Interviewer: How does a binder cover a site that mixes greasy helical surface, charged side chains and an exposed strand edge? Our target is an HTH luxR-type domain-containing protein.

Its sequence is: MRVRLGPAGGAARDTVAAGLRRAGIELAAGPCDGAVRVAVGRTPGAALDGWPEPGGGPLLLVADAFTAAGVRQAVRAGAVAMLQSAEATPERLLTAVHAARYGEGRMSYDVLVRLLDRAGSAAGHPRPGRDSPLTARQRTVLALVAEGHGNAAIARELSCSQHTVKNVMYDLMTRLHVRNRAHAVAYGVRTGLI

The starting minibinder is: PTRPERQLALLEAFLVLVFRASSEVEVARLAQEAAAAGERVAGVELAQATPDPPLSDERFRLTLRDRAGEALHVRRSGDDIFWRFSR

Folding the sequences together gives this model.
């Protein structure tokens, strides 16, 4: 299997090139029909700048950092797969190239979840870890409740219905074994969840 | 909206549902609730959400459809999310 790799040089590019070769993937010197394009950069925008021509084969982006906006930019530009540089082992590169070749998008589940946790990061509170009784989602809702926001305001912030906010509140209250909003907020503050 | 725009919106709707969910199982439940309630998720009116039987090493499969019949097929294998579009 062969891929086209861009940009032509640079340390990040060379690291990905070595990983691809260790995975048994050949680098094409020029145009190759149906070859996956592997674009490398610090961000999706930088990686896309290394491929100024639109079109060509399926596109895999390898970037140091992805934001939610960067993921949207990549998808709009026709990237079918995305991989963080830190997780670009030979095994993960092979998986991502195969996904891109067959028209499948790919991204790490944990990366996707972190990218969408904007309310938790903006609040400055510790993000939920593996030891947290709440998901990042539930913690975000609880923090907004603690700031005095009603369900309508929370729904707008999270791009969902008030019905969805009520369901998230019900689920987090069940998980914390509390009976109402005030108890949930008090528990969250006391225990450091928010 | 063009087909690529609907496809992007479906993917964004899935990502919003992942953000809301407390677990992988809840992604499908939230998607089904949104479809039943006529809720727009990331600007998408979901027509159907179907959990599919996972294959050997998969943790889940889910198909989301908009009202125009565009489908997003999502699967989780290990720590990776894979997606594909179809009609």
């Amino acid at each position: 299997m062969r891929v086209r790799l861009g940009p032509a040089g640079g340390a990040a590019r060379d690291t990905v090139a070595a990983g691809l070769r260790r995975a048994g993937i050949e680098l094409a010197a020029g145009p190759c029909d149906g070859a996956v394009r592997v674009a490398v950069g610090r961000t999706p925008g930088a990686a896309l700048d290394g491929w100024p021509e639109p079109g060509g084969g399926p596109l895999l982006l390898v970037a140091d950092a992805f934001t939610a906006a960067g993921v949207r930019q990549a998808v709009r530009a026709g990237a079918v797969a995305m991989l963080q540089s830190a997780e670009a082992t030979p095994e993960r590169l092979l998986t991502a190239v195969h996904a891109a070749r067959y028209g499948e998008g790919r991204m790490s589940y944990d990366v996707l979840v972190r990218l969408l946790d904007r309310a938790g990061s903006a609040a400055g509170h510790p993000r939920p870890g593996r030891d947290s009784p709440l998901t990042a989602r539930q913690r975000t809702v609880l923090a907004l409740v603690a700031e005095g926001h009603g369900n309508a305001a929370i729904a707008r912030e999270l791009s969902c219905s008030q019905h969805t906010v009520k369901n998230v509140m019900y689920d987090l209250m069940t998980r914390l074994h509390v009976r109402n909003r005030a108890h949930a907020v008090a528990y969250g503050v006391r225990t450091g969840l928010i | 909206p063009t087909r690529p725009e609907r496809q992007l919106a479906l993917l964004e709707a899935f990502l919003v549902l992942v953000f809301r969910a407390s677990s992988e199982v809840e992604v499908a439940r939230l998607a089904q609730e949104a479809a039943a309630a006529g809720e727009r998720v990331a600007g998408v009116e979901l027509a159907q959400a179907t959990p599919d039987p996972p294959l050997s090493d998969e943790r889940f499969r889910l198909t989301l459809r908009d009202r125009a019949g565009e489908a997003l097929h999502v699967r989780r294998s290990g720590d990776d999310i894979f997606w594909r579009f179809s009609r």

Designer: It has to match each kind of chemistry on one fold. These structures and outcomes are computed, so experiments might disagree. Each step alters the parent sequence, meaning the best binder so far, and only improvements carry forward.

Interviewer: Will the target be bound less tightly after R29N?

Designer: No, about equally tightly, by prediction. Neither side chain at this helix 2 position holds on to the target, although the pose shifts and binder I81 leaves target Y109.

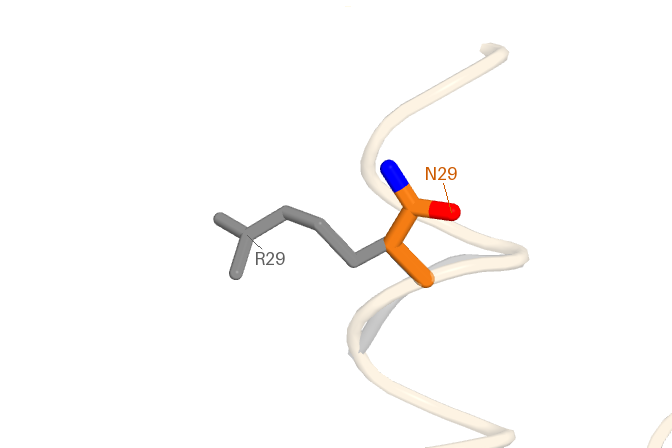
R29N, old side chain gray and new orange, with no target residue (blue in close-ups) near enough to draw. Each close-up shows one of several predicted models, with close polar atoms joined by dashes; the description keeps to bonds found in a majority of the models.

Interviewer: Would I regret ordering E39P/D79N?

Designer: Not really; predicted binding is about unchanged. Loop position 39 makes no lasting contact. Binder N79 gives up the salt bridge to target R92 but keeps the backbone hydrogen bond to target Y109, suggesting that the charge is dispensable.

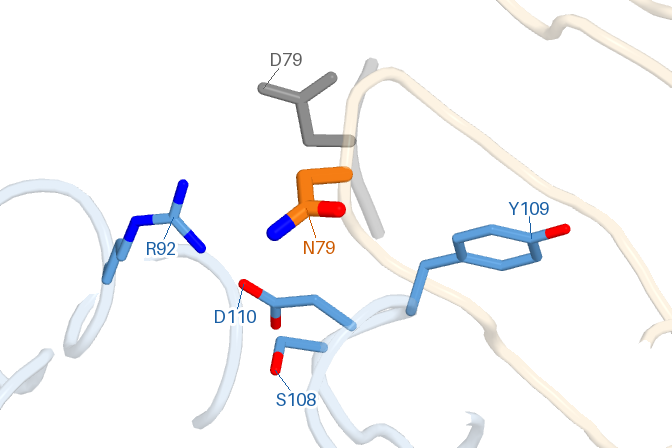
D79N with target R92, S108, Y109 and D110.

Interviewer: Is P54A/A68E harmful or helpful to the complex?

Designer: Neither; it is modelled as roughly neutral. Neither loop position engages the target, before or after. Binder D79 loses its bridge to target R92, again without evident cost.

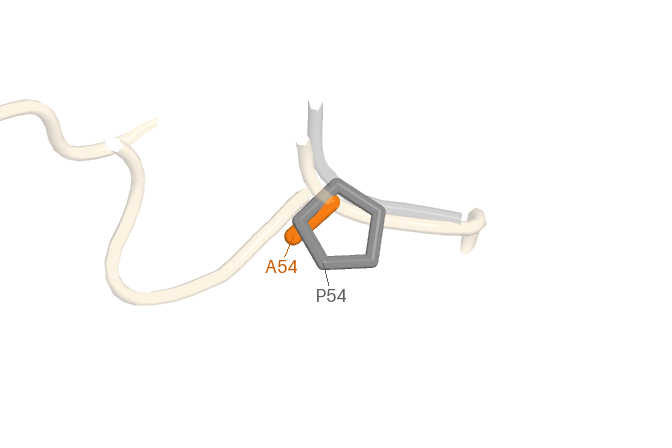
P54A, with no target residue near enough to draw.

Interviewer: What would you expect from R76W/W83S?

Designer: Expect roughly unchanged binding. On strand 3, W76 rests against target Y109 as arginine did. On strand 4, S83 keeps the backbone bond to target G105 but loses tryptophan's packing, including against target M82 and M107. New helix 1 contacts with target Y109 and L115 may compensate.

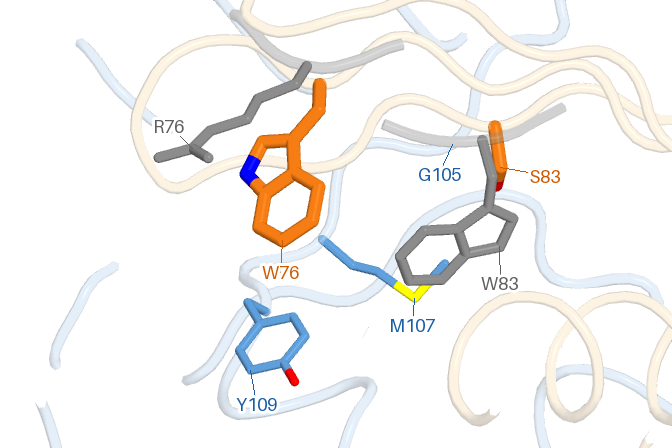
R76W/W83S with target G105, M107 and Y109.

Interviewer: Does F19Y/F82V loosen the grip?

Designer: No, the predicted grip tightens, and both changes enter the parent sequence. On helix 1, Y19 keeps target L116 but leaves target R137. On strand 4, the smaller V82 trades target T95 and A99 for E104, retaining target R106. Valine generally suits strands, but neither change can be credited alone.

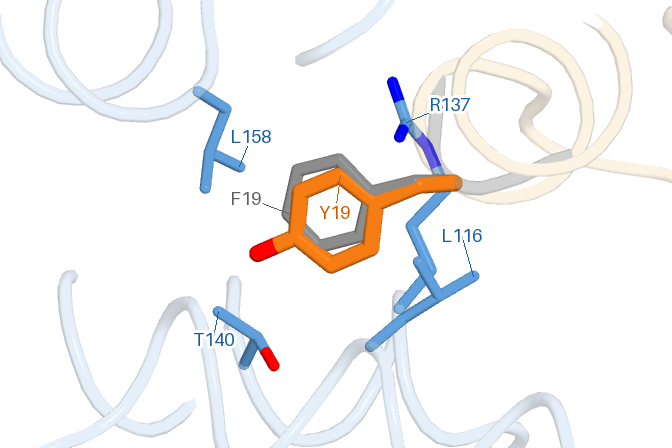
F19Y with target L116, R137, T140 and L158.

Interviewer: Is L11P an order I'd regret?

Designer: Probably; predicted binding gets worse. Binder L11 only grazes target V75, and proline loses even that. Proline also lacks the backbone NH that a helix uses, so it may distort helix 1.

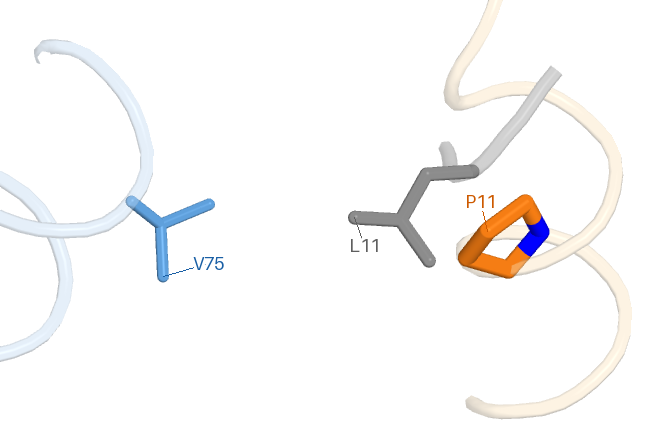
L11P with target V75.

Interviewer: Does E24L harm or help?

Designer: It helps greatly in the prediction and joins the parent sequence. Glutamate at this helix 2 position has no stable partner, whereas leucine settles against target Y109, plausibly because a nonpolar side chain suits the ring. As the pose shifts, binder L11 and L15 pick up target V75 and V71, and binder E12 moves its salt bridge from target R72 to R76.

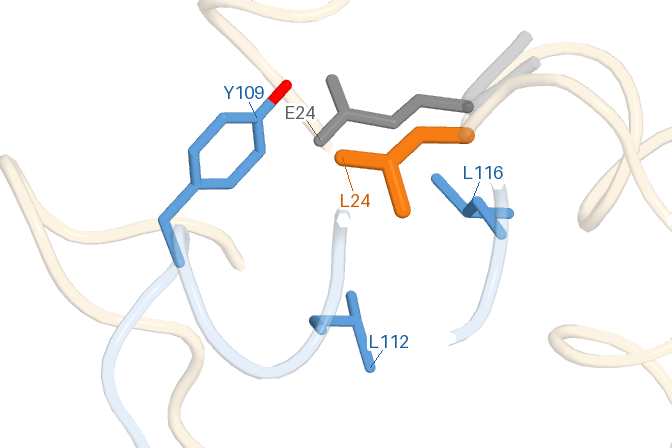
E24L with target Y109, L112 and L116.

Interviewer: What should I expect with V16L/W83H?

Designer: Expect much weaker binding. Position 16 on helix 1 stays unengaged. Binder H83 keeps the backbone bond to target G105 but loses target M82, R106 and M107, while binder V18 leaves target L115. Lost packing may contribute, though serine at 83 was tolerated alongside R76W, so size alone cannot explain it.

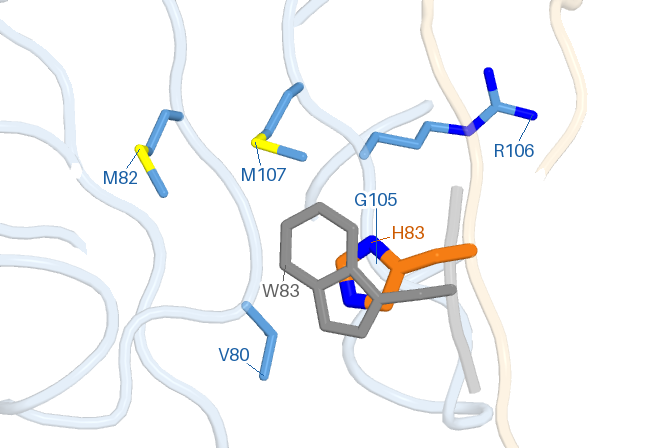
W83H with target M82, G105, R106 and M107.

Interviewer: Is the target held less tightly after V16E/Y19F?

Designer: No, more tightly, as modelled, making this the parent sequence. Binder E16 forms a salt bridge with target R72, which valine cannot. Returning to F19 removes a hydrogen bond to the backbone of target A68, but the ring keeps target A68 and L115 and adds R72. Either change, or both, could be responsible.

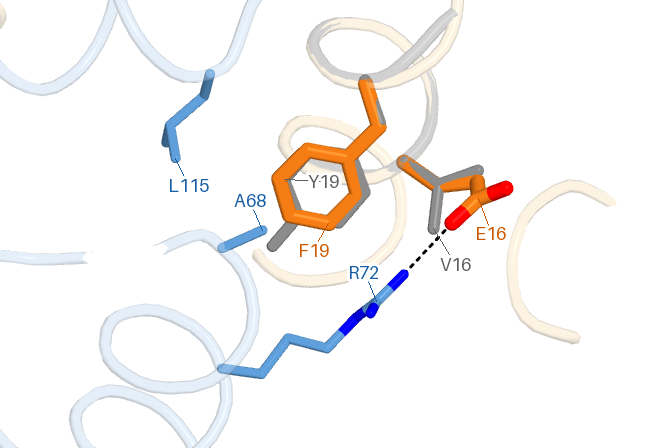
V16E/Y19F with target A68, R72 and L115.

Interviewer: Would I be sorry to order F14H/E58Y?

Designer: Probably; computed binding is far worse, with a different pose. On helix 1, F14 lies against target L112, a contact the more polar histidine fails to keep. Loop position 58 has no firm partner either way. That points toward position 14 without isolating it.

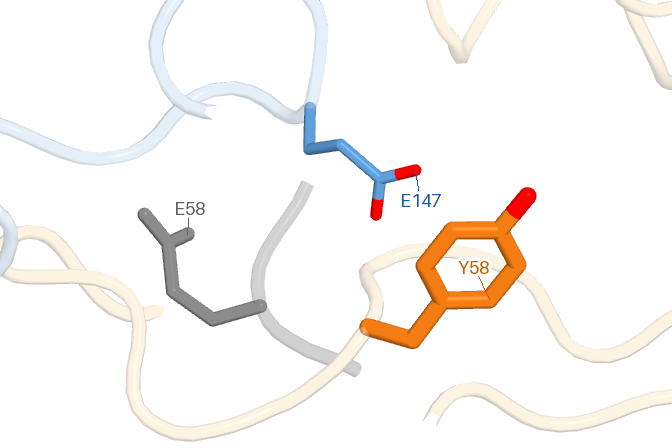
E58Y with target E147.

Interviewer: Is V18W/D57Q helpful or harmful?

Designer: Very harmful, the prediction says. On helix 1, V18 nestles among target L112, L115 and L116. Tryptophan reaches target Y109 and V113 and bonds to the backbone of target L112, while binder loop residue Q57 hydrogen-bonds to target Y109. Yet binder F14 and L24 lose target L112, and binder A21 loses its backbone bond to target D117. The bulky ring may displace its neighbors.

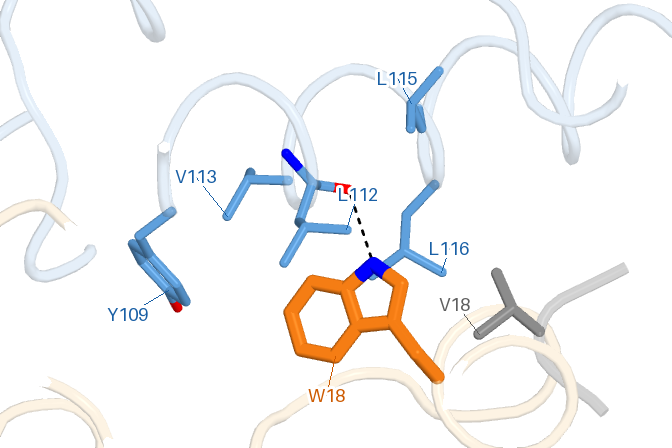
V18W with target Y109, L112, V113, L115 and L116.

Interviewer: What would E45P/D79G do?

Designer: Expect about the same binding. Loop position 45 has no lasting contact, and binder G79 preserves the backbone bond to target Y109, which needs no side chain.

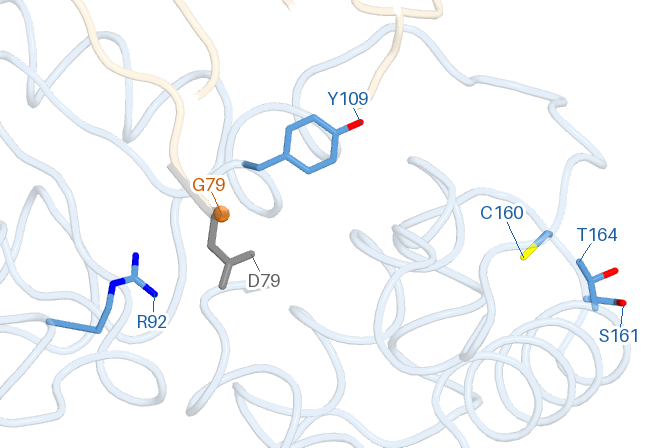
D79G with nearby target residues, including R92 and Y109.

Interviewer: Will L15R weaken the hold?

Designer: Yes, greatly, by prediction. Binder L15 covers target V71 and V75, whereas arginine meets target L116 instead. Its helix 1 neighbor E16 loses the bridge to target R72, and binder V18 leaves target L115. A long, charged side chain seems ill suited to that valine patch.

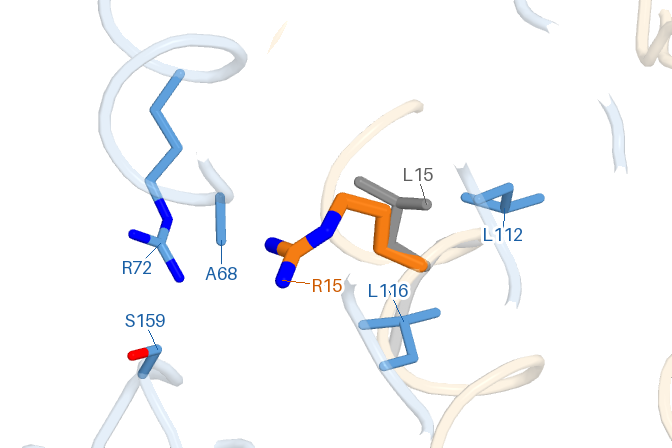
L15R with target A68, R72, L112 and L116.

Interviewer: Would ordering V27N/R76Y bring regret?

Designer: Probably; modelled binding falls sharply. On helix 2, N27 loses valine's light touch on target L116, and binder position 76 moves from target Y109 to A182. Binder F14, L15 and A21 also lose contacts. Tryptophan at 76 was tolerated in another pairing, so an aromatic ring there is not clearly to blame.

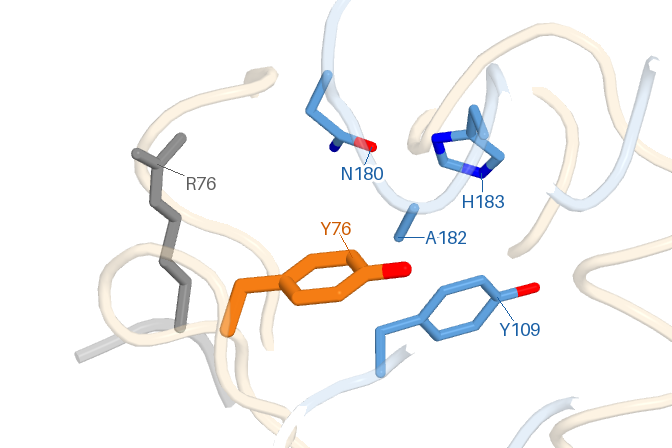
R76Y with target Y109, N180, A182 and H183.

Interviewer: Does I81N/W83H help or harm the complex?

Designer: It is predicted to do great harm, and the pose is different. On strand 4, I81 pairs its backbone with target M107 and presses against target Y109 and L112. Asparagine loses those interactions, although binder H83 still bonds to target G105. A nonpolar anchor may be missing, but both changes could contribute.

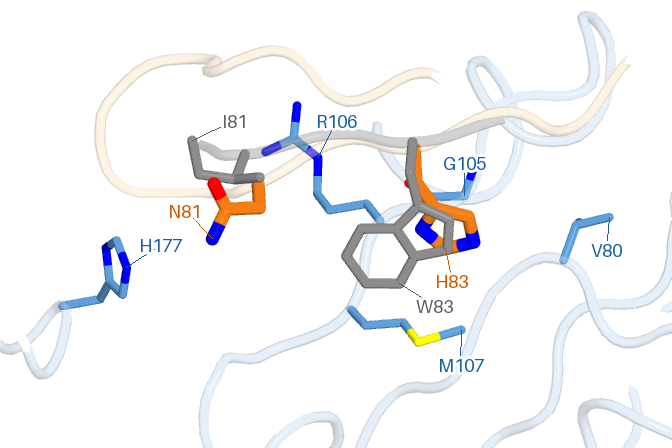
I81N/W83H with target G105, R106 and M107.

Interviewer: What do you anticipate for E26D/D57E?

Designer: Expect little difference in binding. Position 26 on helix 2 remains without a partner. Binder E57 gains a hydrogen bond to target Y109, while binder R84 slips off target E104.

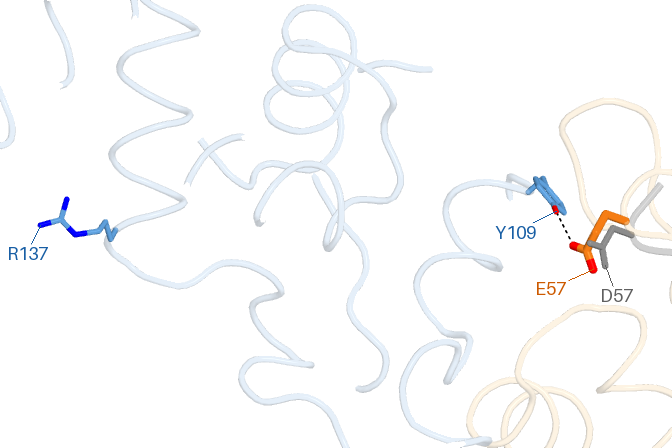
D57E with target Y109 and R137.

Interviewer: Is the target bound less tightly with I81D?

Designer: Yes, far less tightly, as computed. Aspartate loses the backbone pairing with target M107 and the packing against target Y109 and L112, and binder L15, E16 and V18 lose contacts too. This lone change supports the inference that position 81 needs a nonpolar side chain to seat the strand.

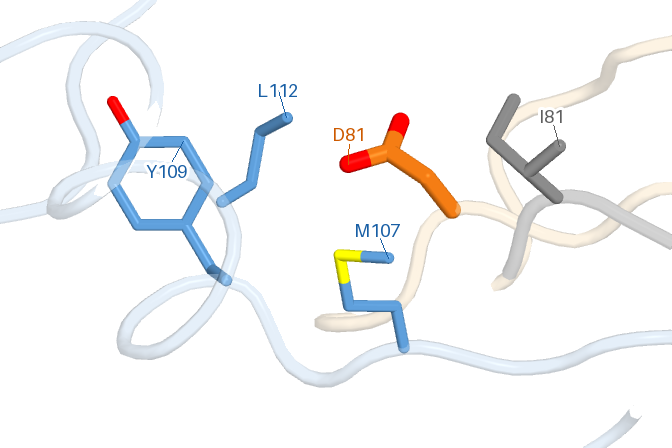
I81D with target M107, Y109 and L112.

Interviewer: Which design ranks best overall?

Designer: The one carrying V16E/E24L/F82V, predicted to bind far better than the start.

Its sequence is: PTRPERQLALLEAFLELVFRASSLVEVARLAQEAAAAGERVAGVELAQATPDPPLSDERFRLTLRDRAGEALHVRRSGDDIVWRFSR

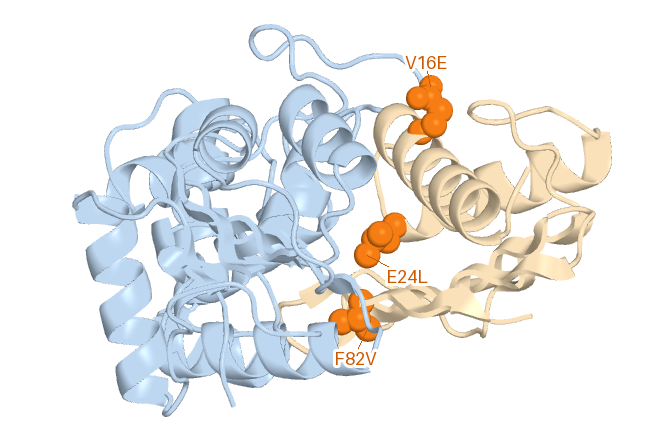
The final complex, target pale blue and binder pale orange, with side chains that differ from the start as orange spheres.

Interviewer: So what does this target want from a binder?

Designer: The predictions favor nonpolar cover for its helices. Binder L8, L11 and L15 meet the patch at target V71 and V75, while binder F14, V18, F19 and L24 spread across target A68, Y109, L112, L115 and L116. Acidic binder E12 and E16 match target R76 and R72.

They also favor backbone pairing of binder I81 and W83 with target M107 and G105, with a nonpolar side chain at 81. Alongside, binder D80 bridges to target R92 and R106, and binder R75 to target E104, while binder position 79 tolerates losing its charge.

They disfavor proline at binder position 11, arginine at 15 and aspartate at 81. Less certainly, since these changes come paired with others, they argue against histidine at 14 or 83 and a bulky ring at 18.